The binder covers a surface of bacterial peptide deformylase formed by two glycine-containing loops, the strands beside them and several helices, where hydrophobic side chains lie among charged ones.

Target sequence: MAIREIIKYGHPVLRMKAKPVEKIDDTINILVEDMIDTMIAAEGIGLAATQVAELVSVCIVNMGLIKEGTPPKAFINPEILKAEGSCVMEEGCLSIPDIREKVTRPEKIRVKYLDLGGVAHEEDCDGMLARVLQHEIDHLNGVLFIDRISPMKRKLLSKKLKKIAEESKIQVATTSAGGL

Starting design, a 70-residue minibinder: MPRRRATPEEKREFLRKAEEAYEGFLRFARKYGLDEEKLFRKFIEVIKRYIEYYDPNSPRDILLMYFFPI

All structures and binding effects here are computed, and only experiments could confirm them.

The first variant is F28R, in binder helix 1, where F28 rests against target N62 and L65. According to the structural model, binding is about unchanged, so the start remains the running best. R28 keeps only the contact with target L65. Binder F25, R27 and Y32 also lose their contacts, which suggests that this helix has some freedom in how it meets the target.

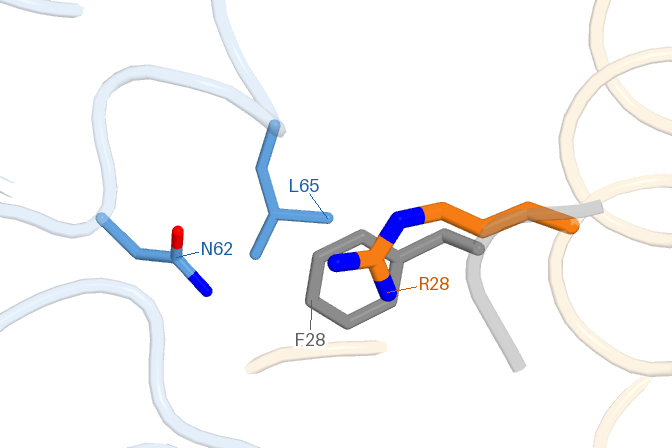
F28R beside target N62 and L65, with the old side chain in gray, the new one in orange and target residues in blue. Dashes in these pictures mark polar contacts in a single prediction; the description keeps to bonds found in a majority of the models.

I70F changes the binder's last residue, which touches target I45, E91, V132, H135 and E136 and shares a backbone hydrogen bond with G92. The variant is predicted to bind much like the running best and is not kept. F70 retains the hydrogen bond and trades target E136 for M128 and R131, with no evident benefit from the longer reach.

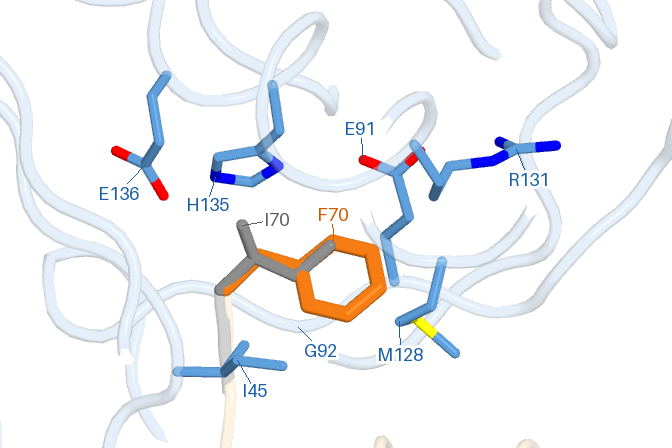
I70F among target I45, E91, G92, M128, R131, H135 and E136.

F25D replaces a helix 1 ring that lies against target L65. As a result, predicted affinity is lost, and the edit is dropped. D25 makes no lasting target contact, and binder L64 separates from target I45. A short, charged side chain probably suits this hydrophobic neighborhood poorly and disturbs the packing nearby.

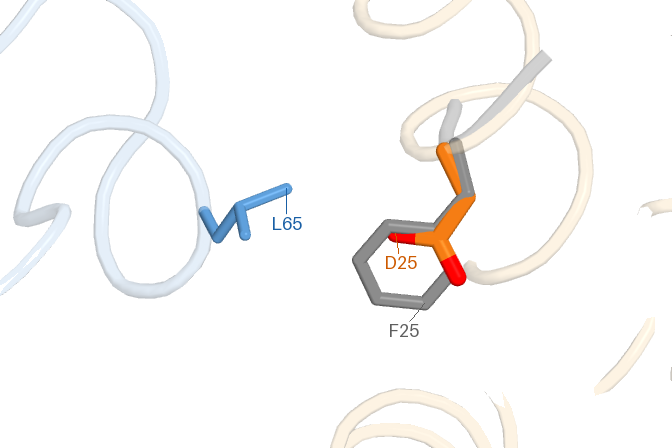
F25D next to target L65.

F67L alters helix 3, where F67 only grazes target E43. Binding rises, per the model, and F67L enters the running best. L67 grazes the same glutamate, so the target contacts do not explain the gain.

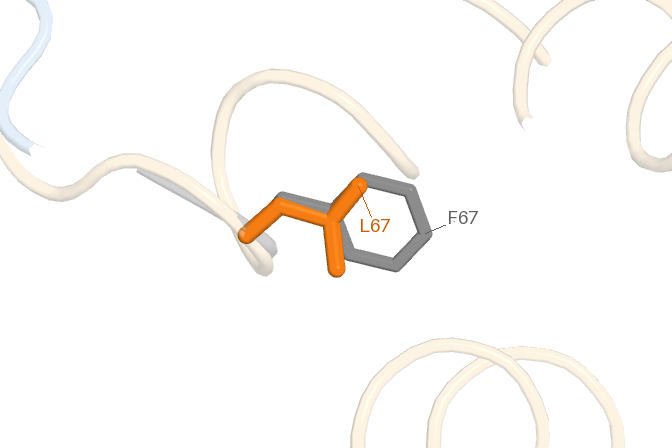
F67L, with no target residue near enough to be drawn.

F25Y adds a hydroxyl to the ring that meets target L65. In the structural model this leaves binding essentially unaffected, and F25 stays. Y25 preserves the contact, consistent with a site that accepts an uncharged aromatic more readily than aspartate.

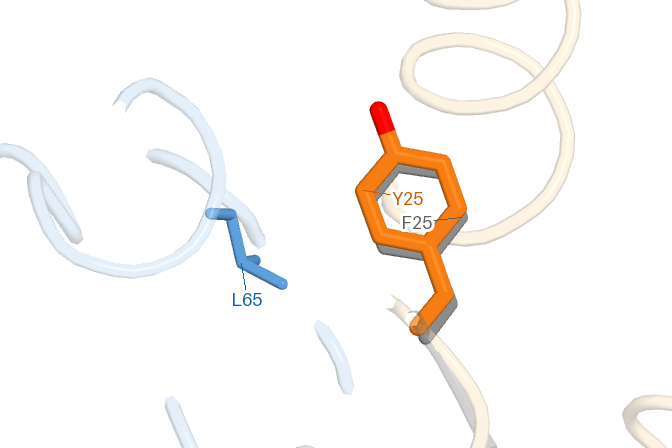
F25Y next to target L65.

M1Y changes the binder's first residue, which has no persistent contact with the target. Expected binding is level with the running best, and the edit is set aside. Y1 finds no steady partner either, which probably accounts for the lack of effect.

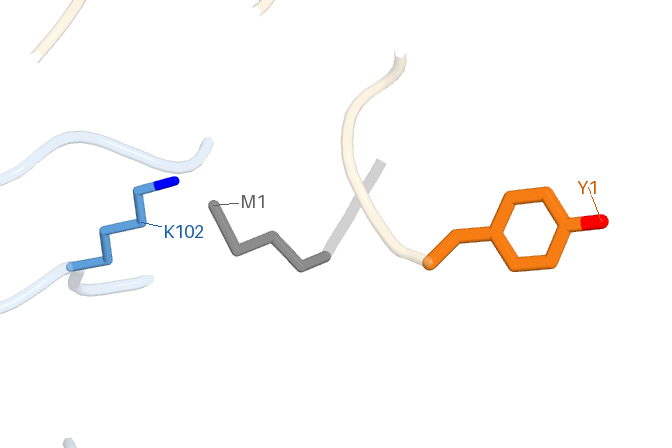
M1Y shown with target K102.

L34Y sits in the loop between binder helices 1 and 2, where L34 touches target E43. Modelled affinity is neither gained nor lost to any clear degree, so L34 stays. Y34 keeps that contact, leans on target I40 and hydrogen-bonds to its backbone. Meanwhile binder F68 gains target I45 and loses G44, and binder I70 loses target I45. The gains and losses may simply cancel.

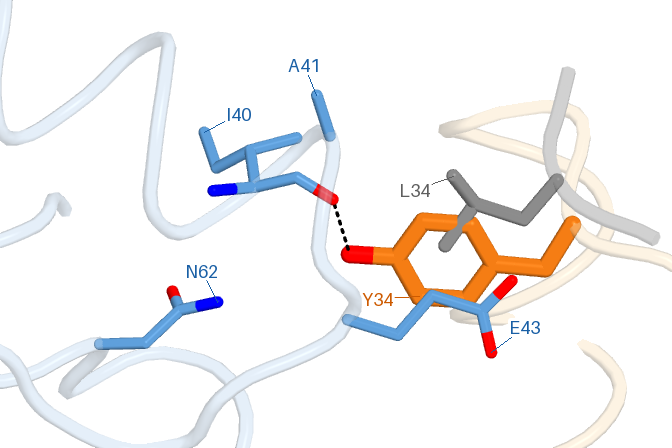
L34Y with target I40, A41, E43 and N62.

L63V shortens a helix 3 residue that makes no steady target contact. Computed binding rises, and the running best becomes F67L/L63V. V63 does not engage the target either. An effect on the binder's own packing is possible, but the contacts offer no explanation.

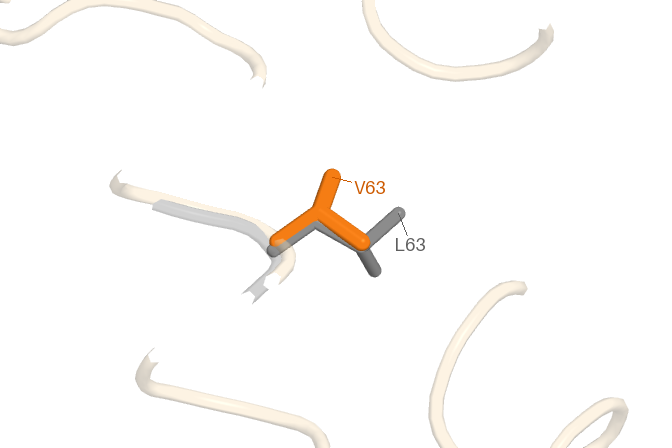
L63V, with no target residue close enough to appear.

I70A trims the terminal side chain that contacts target I45, E91, V132, H135 and E136. According to the structural model, it increases binding, and it is carried forward with F67L/L63V. A70 keeps just the backbone hydrogen bond to target G92 and a contact with H135. Binder F68 gains packing against target I45, while binder R49 and M65 lose packing against target E90 and M89, respectively. Isoleucine, phenylalanine and alanine all make the backbone bond, so the smallest may let the tail settle with less crowding.

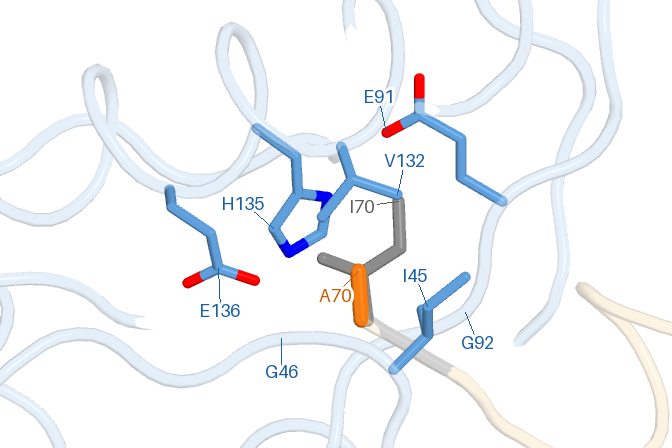
I70A among target I45, G46, E91, G92, V132, H135 and E136.

R49E reverses a helix 2 charge that forms a salt bridge with target E90. The variant is predicted to bind about as tightly as the running best, and R49 is retained. E49 puts a negative charge near target E90. Binder M65 also loses target E91, and binder Y66 loses its backbone hydrogen bond to target R100. However, binder K42 no longer sits near the like charge of target R100. That relief may offset the losses, or the salt bridge may contribute little.

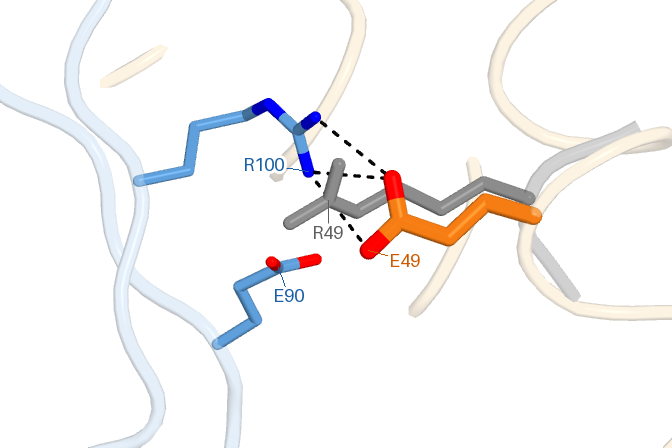
R49E with target E90 and R100.

L34P edits the loop after helix 1, where L34 now only brushes target I40 and E43. Predicted affinity falls sharply, and the edit is rejected. P34 holds no target contact and the binder shifts on the target, pulling binder F25 off target L65 and binder F28 off target I40 and N62. Proline restricts backbone geometry and lacks an amide hydrogen. Since tyrosine is tolerated here, a distorted loop is a likelier cause than the missing leucine.

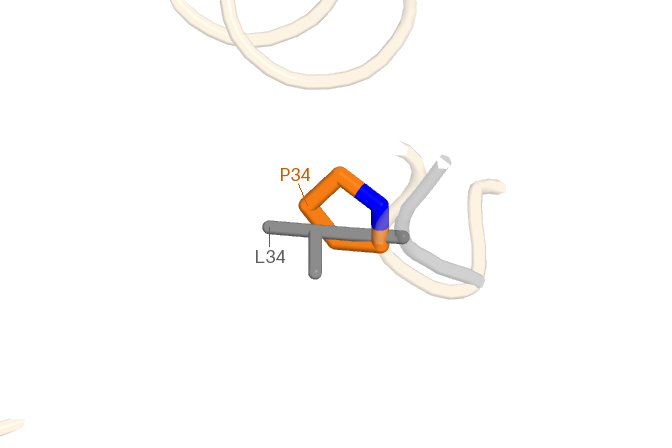
L34P with the old binder overlaid on the new pose and no target residue near enough to be drawn.

L64R places a charge in helix 3, where L64 nestles among target I45, L65 and M128. Binding drops, per the model, and L64 stays. R64 still touches these residues and hydrogen-bonds to the backbone of target L65, while binder R60 loses its own bond to that backbone. Binder F28 and N57 lose packing against target I40 and M89, respectively, although binder L34 gains target I40 and binder D55 forms a salt bridge with target K102. The cost of holding a charge among hydrophobic side chains probably outweighs the new interactions.

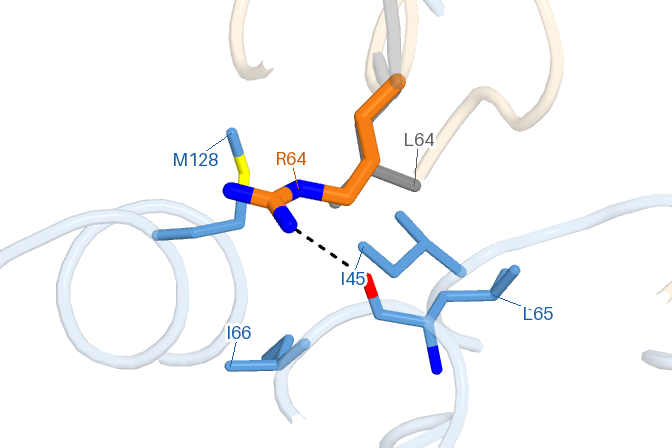
L64R among target I45, L65, I66 and M128.

A6K lies in the binder's N-terminal loop, where A6 has no regular target partner. The structural model shows about the same binding, and the edit is not taken up. K6 also makes no steady contact, and the separation of binder M65 from target E91 appears to matter little.

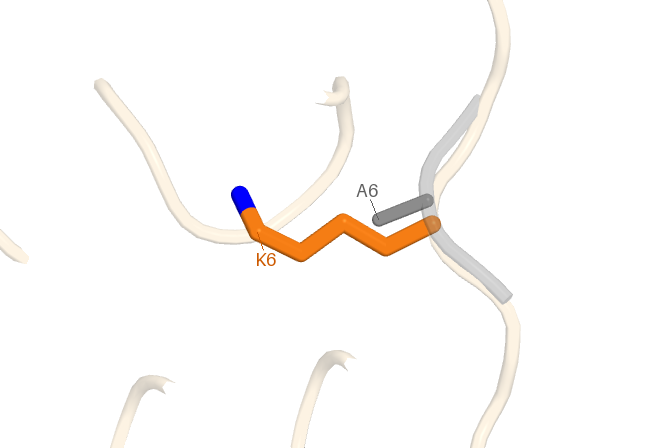
A6K, with no target residue within drawing range.

F25Y returns, now on the F67L/L63V/I70A background, where F25 still lies against target L65. It is predicted to bind much like the running best, which keeps F25. This time Y25 only skims target L65, and binder L34 takes over from F28 against target I40. A weaker contact is tolerated, so the penalty for aspartate may owe more to its charge or the missing ring than to that contact alone.

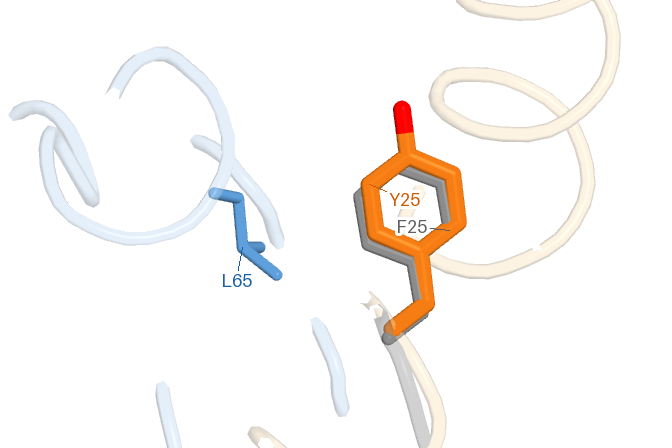
F25Y shown with target L65.

M65S changes a helix 3 residue that touches target E91 and M128 and hydrogen-bonds through its backbone to target R100. Computed affinity shows no clear gain or loss, and M65 stays. S65 keeps the backbone bond and replaces the packing with hydrogen bonds to target R100 and the backbone of target E90. Binder Y66 loses its backbone bond to target R100, and binder K42 is no longer close to that arginine. Polar contacts seem able to stand in for packing here.

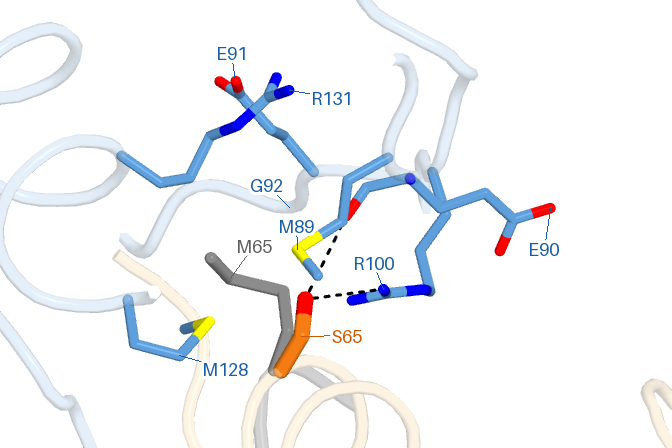
M65S among target M89, E90, E91, G92, R100, M128 and R131.

M65L puts a branched side chain in place of the same methionine, which rests on target E91 and M128. Binding holds roughly steady, per the model, and the running best is unchanged. The new leucine keeps target M128, exchanges E91 for M89 and preserves the backbone bond to R100. That bond is common to methionine, serine and leucine, which may explain their similar results.

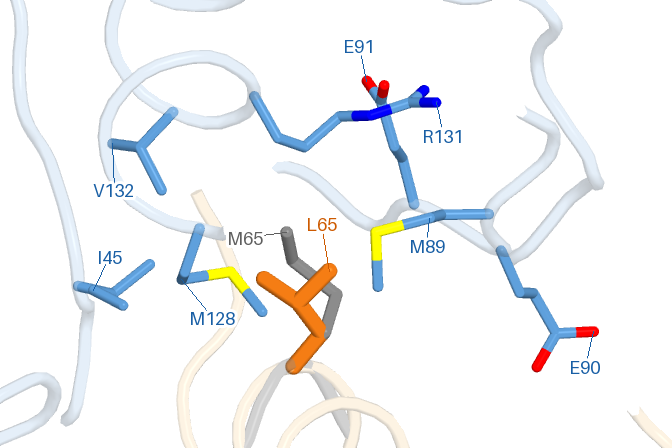
M65L among target I45, M89, E90, E91, M128, R131 and V132.

The overall best design is L63V/F67L/I70A. It is predicted to bind far better than the start, and its interface is modelled with confidence.

Final sequence: MPRRRATPEEKREFLRKAEEAYEGFLRFARKYGLDEEKLFRKFIEVIKRYIEYYDPNSPRDIVLMYLFPA

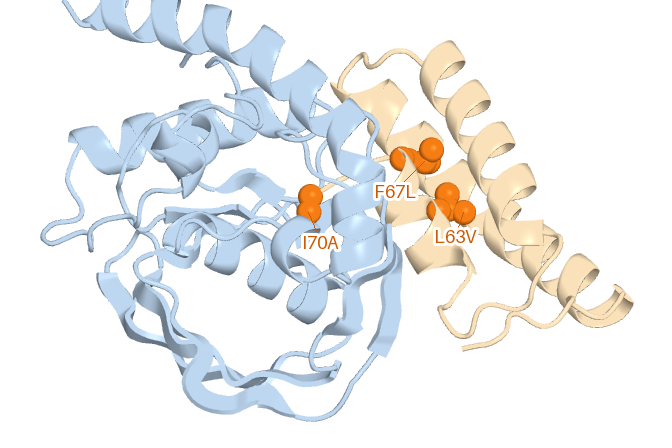
The final complex, with the target in pale blue, the binder in pale orange and the changed side chains V63, L67 and A70 as orange spheres.

Against this target, the predictions favor a binder whose C-terminal tail makes backbone hydrogen bonds, from F68 and P69 to target I45 and from position 70 to target G92. Alanine is preferred there over isoleucine or phenylalanine, despite its smaller contact surface. The hydrophobic patch of target I45, L65 and M128 is best met by leucine at binder position 64 and an aromatic ring at 25. Valine at binder 63 and leucine at 67 are also favored, though they make little or no target contact.

Around this core, binder F28 and Y32 cover target I40, and binder R60 hydrogen-bonds to the backbone of target L65 and I66. Binder R27, K38 and R49 pair with target E68, E43 and E90, respectively, but only R49 is varied among them, and it tolerates a reversed charge. Binder positions 1, 6, 28 and 65 also accept the edits tried. The predictions argue against aspartate at binder 25, arginine at 64 and, most strongly, proline in the loop at 34.